The site addressed here asks a small helical binder to complement a chemically mixed surface, where helices and adjoining loops place nonpolar, hydroxyl-bearing and charged side chains close together. The target is a bacterial protein chain annotated as "RNA signal recognition particle 4.5S RNA", and the binder has 66 residues.

Target sequence: MTYIDGYLAPVPAHKREAYIALGKKTGAVLMEYGALRIVESWIDDESGDDSQFHAEDARGDLENRTDGMVTTFAQAMRTQGDEGVVFSWVEWPDKETRDRGLAAAMADPRMQVNDEEGAFDGKRLIASGFTPILEF

Starting binder sequence: MSEREKLLDSLARNAVKAMKYFGDNDLSPEENDEKFEEMLERNAEVYDFSDEDKKEFKRLYLEKRQ

Folding the sequences together gives this model.
Amino acid sequence: MTYIDGYLAPVPAHKREAYIALGKKTGAVLMEYGALRIVESWIDDESGDDSQFHAEDARGDLENRTDGMVTTFAQAMRTQGDEGVVFSWVEWPDKETRDRGLAAAMADPRMQVNDEEGAFDGKRLIASGFTPILEF
Amino acid sequence: MSEREKLLDSLARNAVKAMKYFGDNDLSPEENDEKFEEMLERNAEVYDFSDEDKKEFKRLYLEKRQ
């Protein structure tokens, strides 16, 4: 089974093309060092409300929710202004390859981003590694 | 296939994608070969390729590039 690194970041909509350009540059480096597949995806504000993703009992609780309850990625990322959310992942053949390949990629000078290439506040990126527990 | 053979196969497949996706059509065949050799040496350092591993990586790359 593959190993997965998952990412969420808030990105201003007016910087979406800069984000894509940055992703092409950094994605090439990750691919070179062994990543199998990289997906970058932009939040769909019209994908429906969060009730579609909850069982009947949870839907009742959501109907009575108070301010501050977090049920969407946009709420979790605390997006403001024209910000969207990028949901991304990198698939690796296994964890050993990911540990070595990701470390090498992050040390590669081609991963460095100058101020003019920046597309979002890097401190607001969140990430984790994941081991798949079920695949169809 | 051994774990080593699986790693070399995966890295060679990725090298084909990297050279196709981010290759520079303005480069001569010689310049593109130099970029591949740089990629080979970077992976050789990360994954401790022997001389035999380097030869197999290049063989797999050329086979998959077709």
């Amino acid at each position: 089974m593959t190993y997965i690194d998952g990412y969420l970041a808030p990105v201003p909509a007016h910087k979406r093309e800069a984000y894509i350009a940055l992703g092409k540059k950094t994605g090439a480096v990750l691919m070179e060092y062994g990543a199998l597949r990289i997906v970058e995806s932009w939040i769909d504000d019209e994908s429906g409300d969060d009730s579609q993703f909850h069982a009947e009992d949870a839907r009742g609780d959501l109907e009575n929710r108070t301010d501050g309850m977090v049920t969407t990625f946009a709420q979790a990322m605390r997006t403001q202004g024209d910000e969207g959310v990028v949901f991304s992942w990198v698939e690796w053949p296994d964890k050993e390859t990911r540990d070595r390949g990701l470390a090498a990629a992050m040390a590669d000078p081609r991963m460095q981003v100058n101020d003019e290439e920046g597309a979002f506040d890097g401190k607001r990126l969140i990430a984790s590694g994941f081991t798949p527990i079920l695949e169809f | 296939m051994s774990e080593r053979e699986k790693l070399l196969d995966s890295l060679a497949r990725n090298a084909v994608k990297a050279m196709k996706y981010f290759g520079d059509n303005d480069l001569s065949p010689e310049e593109n070969d130099e970029k591949f050799e740089e990629m080979l040496e970077r992976n050789a350092e990360v994954y401790d390729f022997s001389d035999e591993d380097k030869k197999e990586f290049k063989r797999l790359y050329l086979e998959k590039r077709q």

All structures and changes in binding described here are computed, not measured. Each mutant is made from, and compared with, the parent sequence, meaning the best design up to that point.

## Mutant 1: N14S

N14S seems to enhance predicted affinity greatly. In binder helix 1, Asn14 hydrogen-bonds to the backbone of target Met31, Gly34 and Ala35 and rests against Met31. Serine keeps the bonds to Gly34 and Ala35 and sits against Gly34, while binder Ser10 and Ala18 gain contact with target Pro93 and Met31, respectively. The shorter side chain plausibly lets the helix settle closer while still satisfying the target's loop backbone. N14S is carried forward.

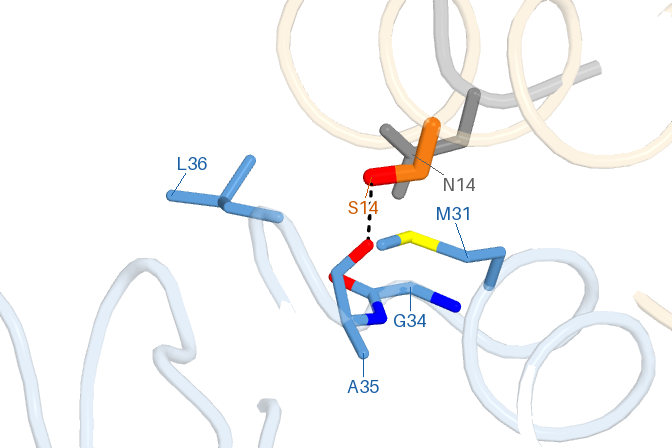
N14S beside target Met31, Gly34, Ala35 and Leu36, with the old side chain gray, the new one orange and target residues blue. Here and below, any dashes link polar atoms that lie close in one sampled model; the text goes by what most predictions agree on, which may be fewer bonds.

## Mutant 2: V46A

V46A leaves the binder's modelled hold on the target about as it was. In binder helix 2, Val46 lies against target Tyr33, Arg100 and Ala104. Alanine retains only the Tyr33 packing and the hydrogen bond from its own backbone to Arg100. Elsewhere, binder Phe22 gains contact with target Gly27 and Met31, which may offset the loss, and binder Arg4 approaches the similarly charged target Arg100. The parent sequence keeps valine.

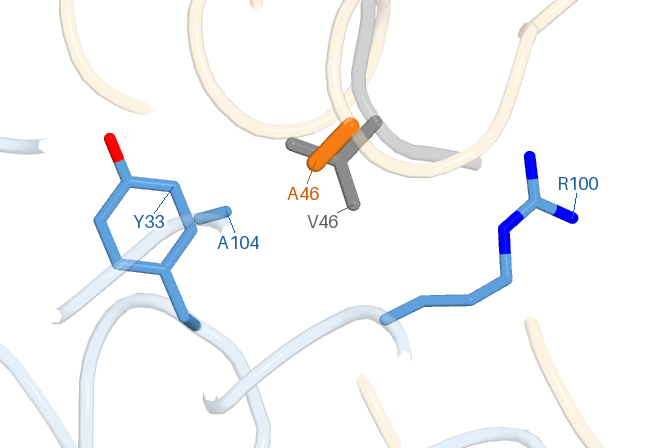
V46A with target Tyr33, Arg100 and Ala104.

## Mutant 3: Y47F

Incorporating Y47F is expected to reduce affinity. Binder Tyr47, in helix 2, lies against target Thr97 and Arg100 and hydrogen-bonds to the backbone of Tyr33, Thr97 and Gly101. Phenylalanine preserves the packing but makes none of these bonds. Because the two residues differ only by a hydroxyl, that group appears to be an important polar anchor. Tyrosine stays.

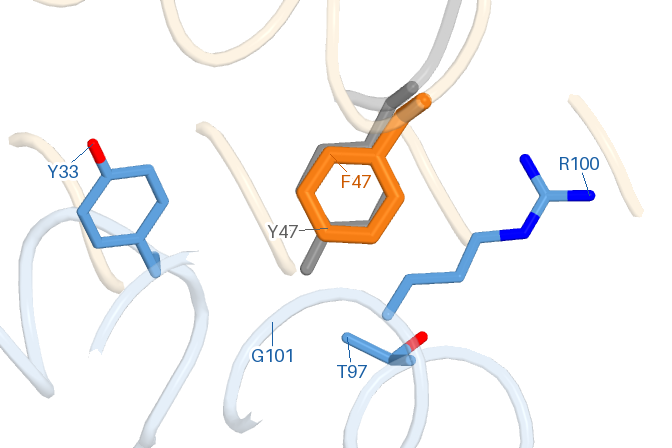
Y47F with target Tyr33, Thr97, Arg100 and Gly101.

## Mutant 4: L7M+A15R

For the L7M+A15R mutant, predicted binding deteriorates sharply. In binder helix 1, Leu7 rests on target Thr97, which methionine only grazes. Binder Ala15 brushes target Met31, whereas arginine finds no stable partner. Poorer packing or an awkwardly placed bulky charge could contribute, but these small contact changes do not explain so large a loss. Neither mutation is kept.

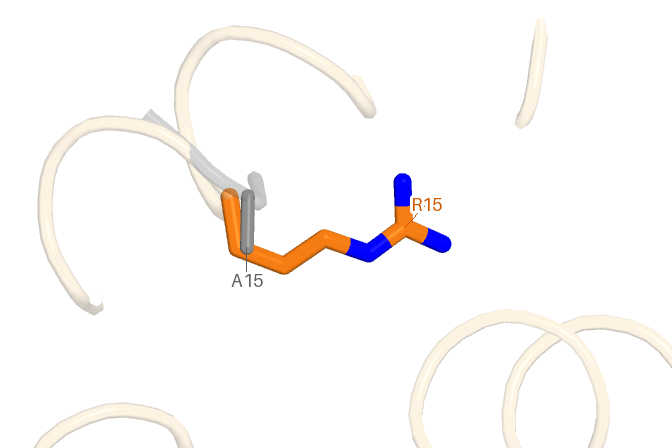
A15R, with no target residue near enough to draw.

## Mutant 5: A18R+Y47E

Under A18R+Y47E, computed binding is far worse. In the parent sequence, Ala18 of helix 1 fits against target Met31 and Glu32, and binder Tyr47 bonds to the target backbone. The mutant cannot be placed reliably, so its contacts are unknown. Arginine may crowd a tight space, and glutamate lacks tyrosine's ring and hydroxyl donor; either could be responsible. The pair is discarded.

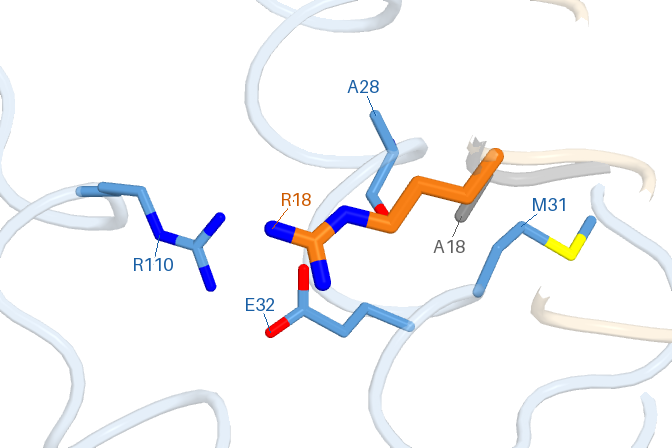
A18R laid onto the earlier design's pose, with target Ala28, Met31, Glu32 and Arg110.

## Mutant 6: N43T+E45P

The N43T+E45P mutant, built from the parent sequence, is predicted to be the stronger binder. In binder helix 2, Asn43 hydrogen-bonds to the backbone of target Glu32, which threonine only skims in this model. Binder position 45 has no lasting target contact as either glutamate or proline. Binder Arg42 gains packing against target Arg110, perhaps through a local adjustment of the helix, but the gain cannot be assigned to either mutation. Both are carried forward.

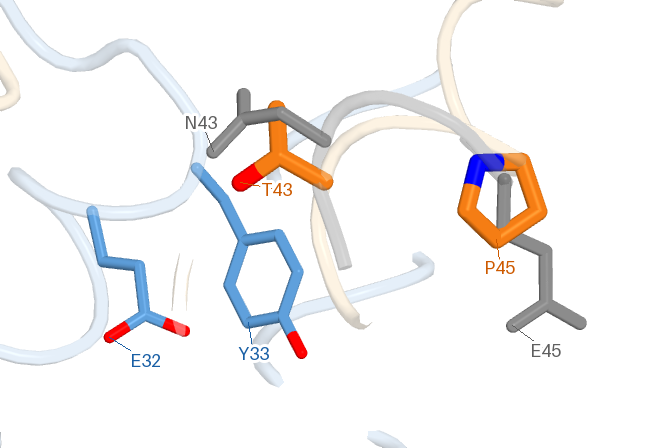
N43T+E45P with target Glu32 and Tyr33.

## Mutant 7: M39H+D48Q

M39H+D48Q seems to diminish predicted affinity severely. At binder position 39 in helix 2, histidine contacts target Glu32, as methionine does. In the following loop, binder Asp48 forms a salt bridge with target Arg100, which neutral glutamine scarcely reaches. The lost charge pair is the likelier cause, although a cost from histidine cannot be excluded. Neither mutation is retained.

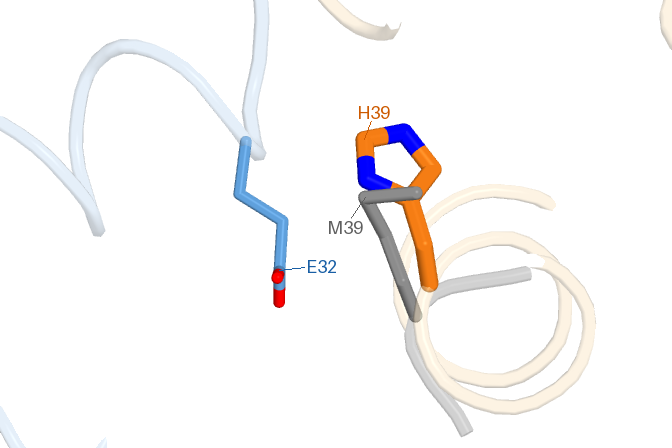
M39H with target Glu32.

## Mutant 8: L7H+N25D+D26E

L7H+N25D+D26E leaves the modelled hold on the target tighter than that of the parent sequence. Binder Leu7 by now makes only glancing contact with target Thr97, whereas histidine hydrogen-bonds to it. Binder loop positions 25 and 26 have no steady partner on the target before or after. A polar match for threonine is thus the most direct explanation, though L7H is not tested alone. All three mutations are carried forward.

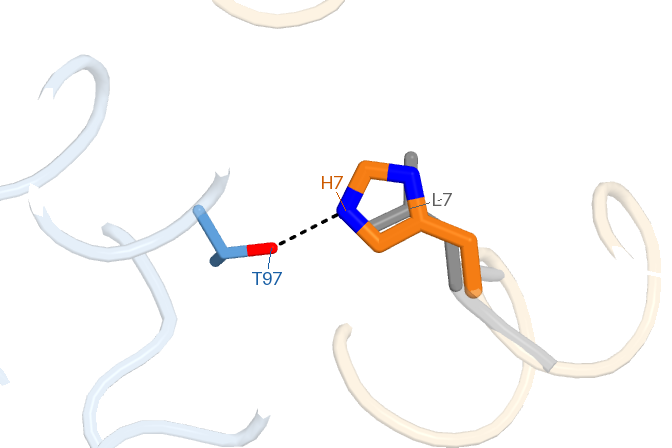
L7H with target Thr97.

## Mutant 9: A18W+Y47K

Incorporating A18W+Y47K is expected to reduce affinity drastically. No dependable bound arrangement emerges. Tryptophan is probably too large for the space binder Ala18 occupies against target Met31 and Glu32, and flexible lysine is unlikely to reproduce the ring packing and backbone bonds of binder Tyr47. The two effects cannot be separated, and the parent sequence stands.

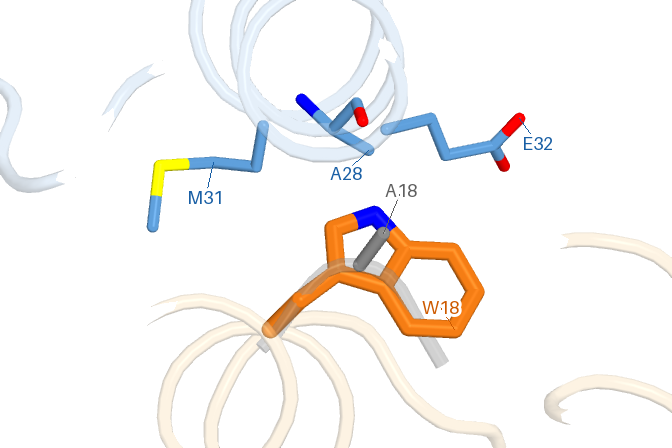
A18W with target Ala28, Met31 and Glu32.

## Mutant 10: N32Q+D33E

For the N32Q+D33E mutant, predicted binding persists essentially unchanged. Each mutation lengthens a side chain of binder helix 2 by one methylene, and neither position engages the target in either form. A hydrogen bond from binder Thr43 to the backbone of target Glu32, present in the current parent's model, disappears without evident cost. The mutations are not adopted.

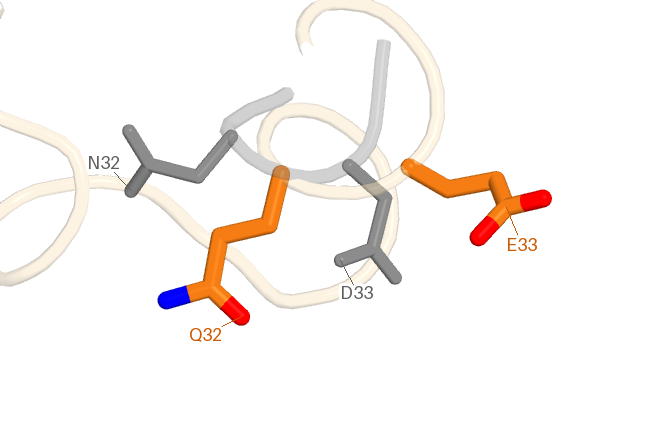
N32Q+D33E, with no target residue within drawing range.

## Mutant 11: D24V+K35E+D51P

Under D24V+K35E+D51P, computed binding is largely unaffected. These binder positions lie in a loop, helix 2 and helix 3, respectively, and neither old nor new residues hold a target contact. Binder Phe22 loses its packing with target Val29, and binder Thr43 its bond to target Glu32, suggesting that both contacts are dispensable here. The parent sequence is retained.

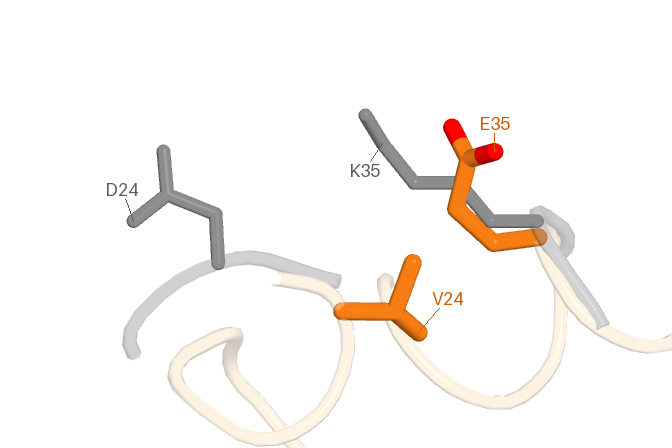
D24V+K35E, with the old binder laid onto the new pose and no target residue close enough to draw.

## Mutant 12: D33E+K35E+D51P

Built from the parent sequence, the D33E+K35E+D51P mutant is predicted to be the weaker binder. None of these positions in binder helices 2 and 3 steadily touches the target, although binder Tyr21 loses its packing against target Ala28. Each mutation has already appeared in a neutral combination, so the effect may be indirect; the contacts do not clearly explain it. The set is dropped.

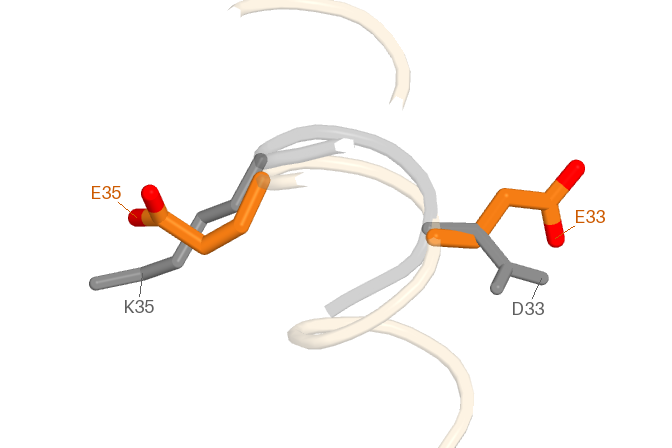
D33E+K35E, with no target residue near enough to show.

## Mutant 13: F22L+R42L

F22L+R42L seems to diminish modelled affinity greatly. In the parent sequence, Phe22 of helix 1 covers target Ala28 and Val29. Binder Arg42, in helix 2, forms a salt bridge with target Glu32 and lies against Tyr33 and Arg110, despite sharing the latter's charge. The mutant's placement is too uncertain to give contacts. Leucine supplies neither a broad aromatic face nor a positive charge, and either loss could matter. Both original residues stay.

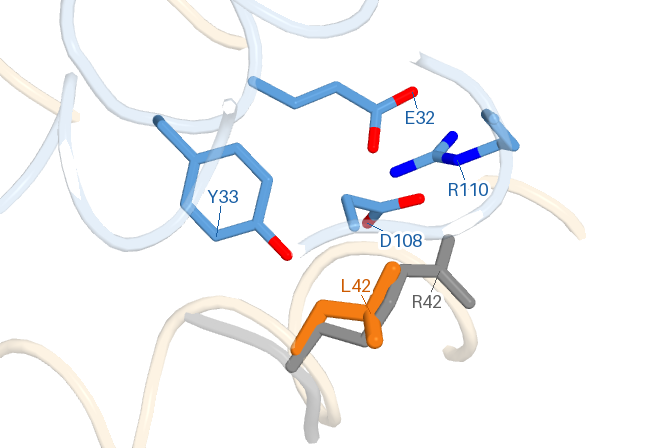
R42L with target Glu32, Tyr33, Asp108 and Arg110.

## Mutant 14: D24V+E52S+R65K

D24V+E52S+R65K leaves the predicted hold on the target much as it was. Binder loop position 24 and helix 3 positions 52 and 65 form no persistent target contacts before or after. The bond from binder Thr43 to target Glu32 is again lost with no apparent penalty. None of the mutations is carried forward.

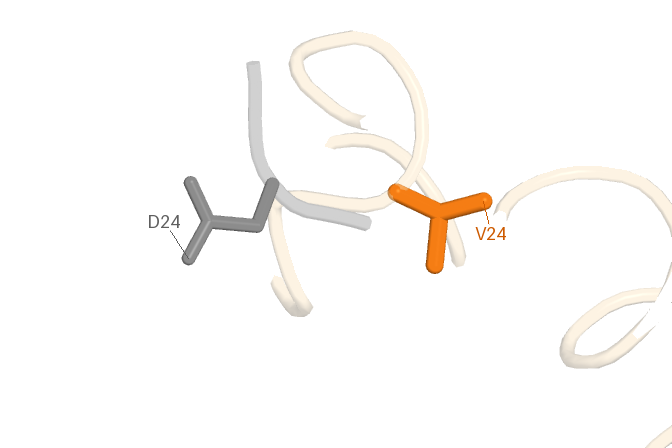
D24V, with the old binder laid onto the new pose and no target residue within drawing range.

## Mutant 15: D33E

Incorporating D33E is not expected to alter affinity appreciably. Aspartate and glutamate carry the same charge, and neither engages the target from this position in binder helix 2. D33E alone is therefore unlikely to account for the loss in mutant 12. The parent sequence is unchanged.

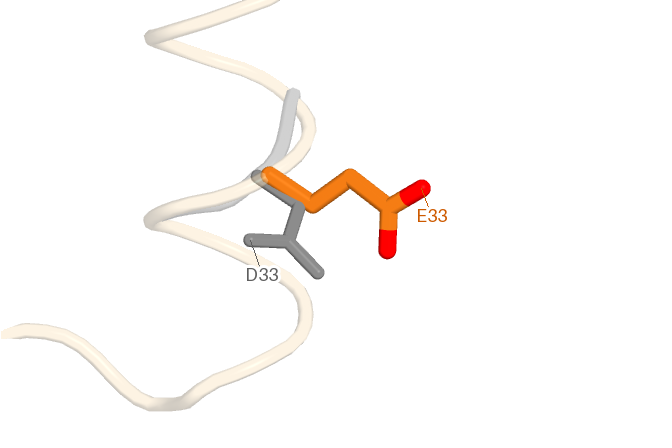
D33E, with no target residue close enough to show.

## Mutant 16: H7S+S14Y+Y47D

For the H7S+S14Y+Y47D mutant, predicted binding deteriorates steeply. Three hydrogen-bonding binder residues change together: His7, which meets target Thr97; Ser14, which meets the backbone of target Gly34 and Ala35; and Tyr47, which meets that of target Tyr33, Thr97 and Gly101. The mutant has no trustworthy docked position. Serine may be too short at position 7, tyrosine too bulky at 14 and aspartate unable to replace the ring at 47, but their shares are unresolved. All three are discarded.

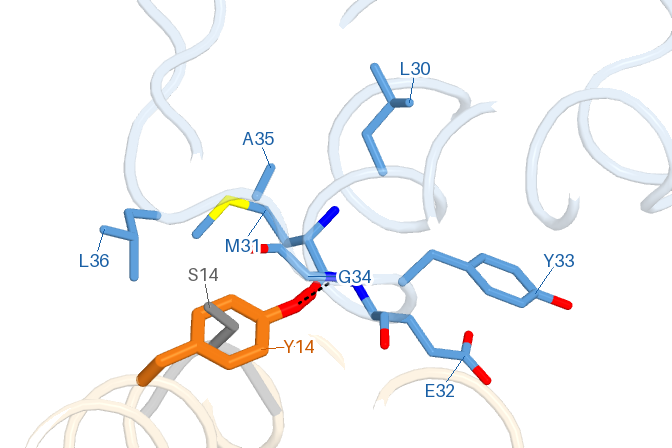
S14Y with target residues Leu30 through Leu36.

## Final design

The best design overall is mutant 8, which carries L7H+N14S+N25D+D26E+N43T+E45P. It is predicted to bind far better than the starting design, and its interface is modelled with confidence.

Final binder sequence: MSEREKHLDSLARSAVKAMKYFGDDELSPEENDEKFEEMLERTAPVYDFSDEDKKEFKRLYLEKRQ

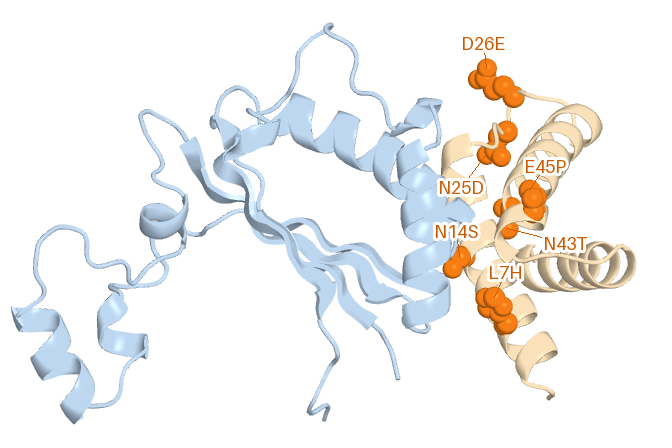
The final complex, with the target pale blue, the binder pale orange and side chains that differ from the start as orange spheres.

## What the target asks of a binder

The predictions favor hydrogen bonds to the target backbone from side chains of the appropriate size. Single mutations give the clearest evidence: a small serine at binder position 14 suits target Gly34 and Ala35, and tyrosine at 47 needs its hydroxyl for the backbone of target Tyr33, Thr97 and Gly101.

Combined mutations suggest, less directly, that binder Arg42 and Asp48 should remain as charge partners for target Glu32 and Arg100. They also favor histidine at binder position 7 for target Thr97, a small residue at 18 against target Met31 and Glu32, an aromatic ring at 22 over target Ala28, and methionine at 39 beside target Glu32. Binder Thr43 and Pro45 are favored as a pair, while position 46 accepts valine or alanine.

The predictions argue against bulk at binder positions 14 and 18, replacing Tyr47, removing either salt bridge, and the L7M+A15R pair. Mutations confined to positions away from the interface bring no predicted gain and can be harmful in combination.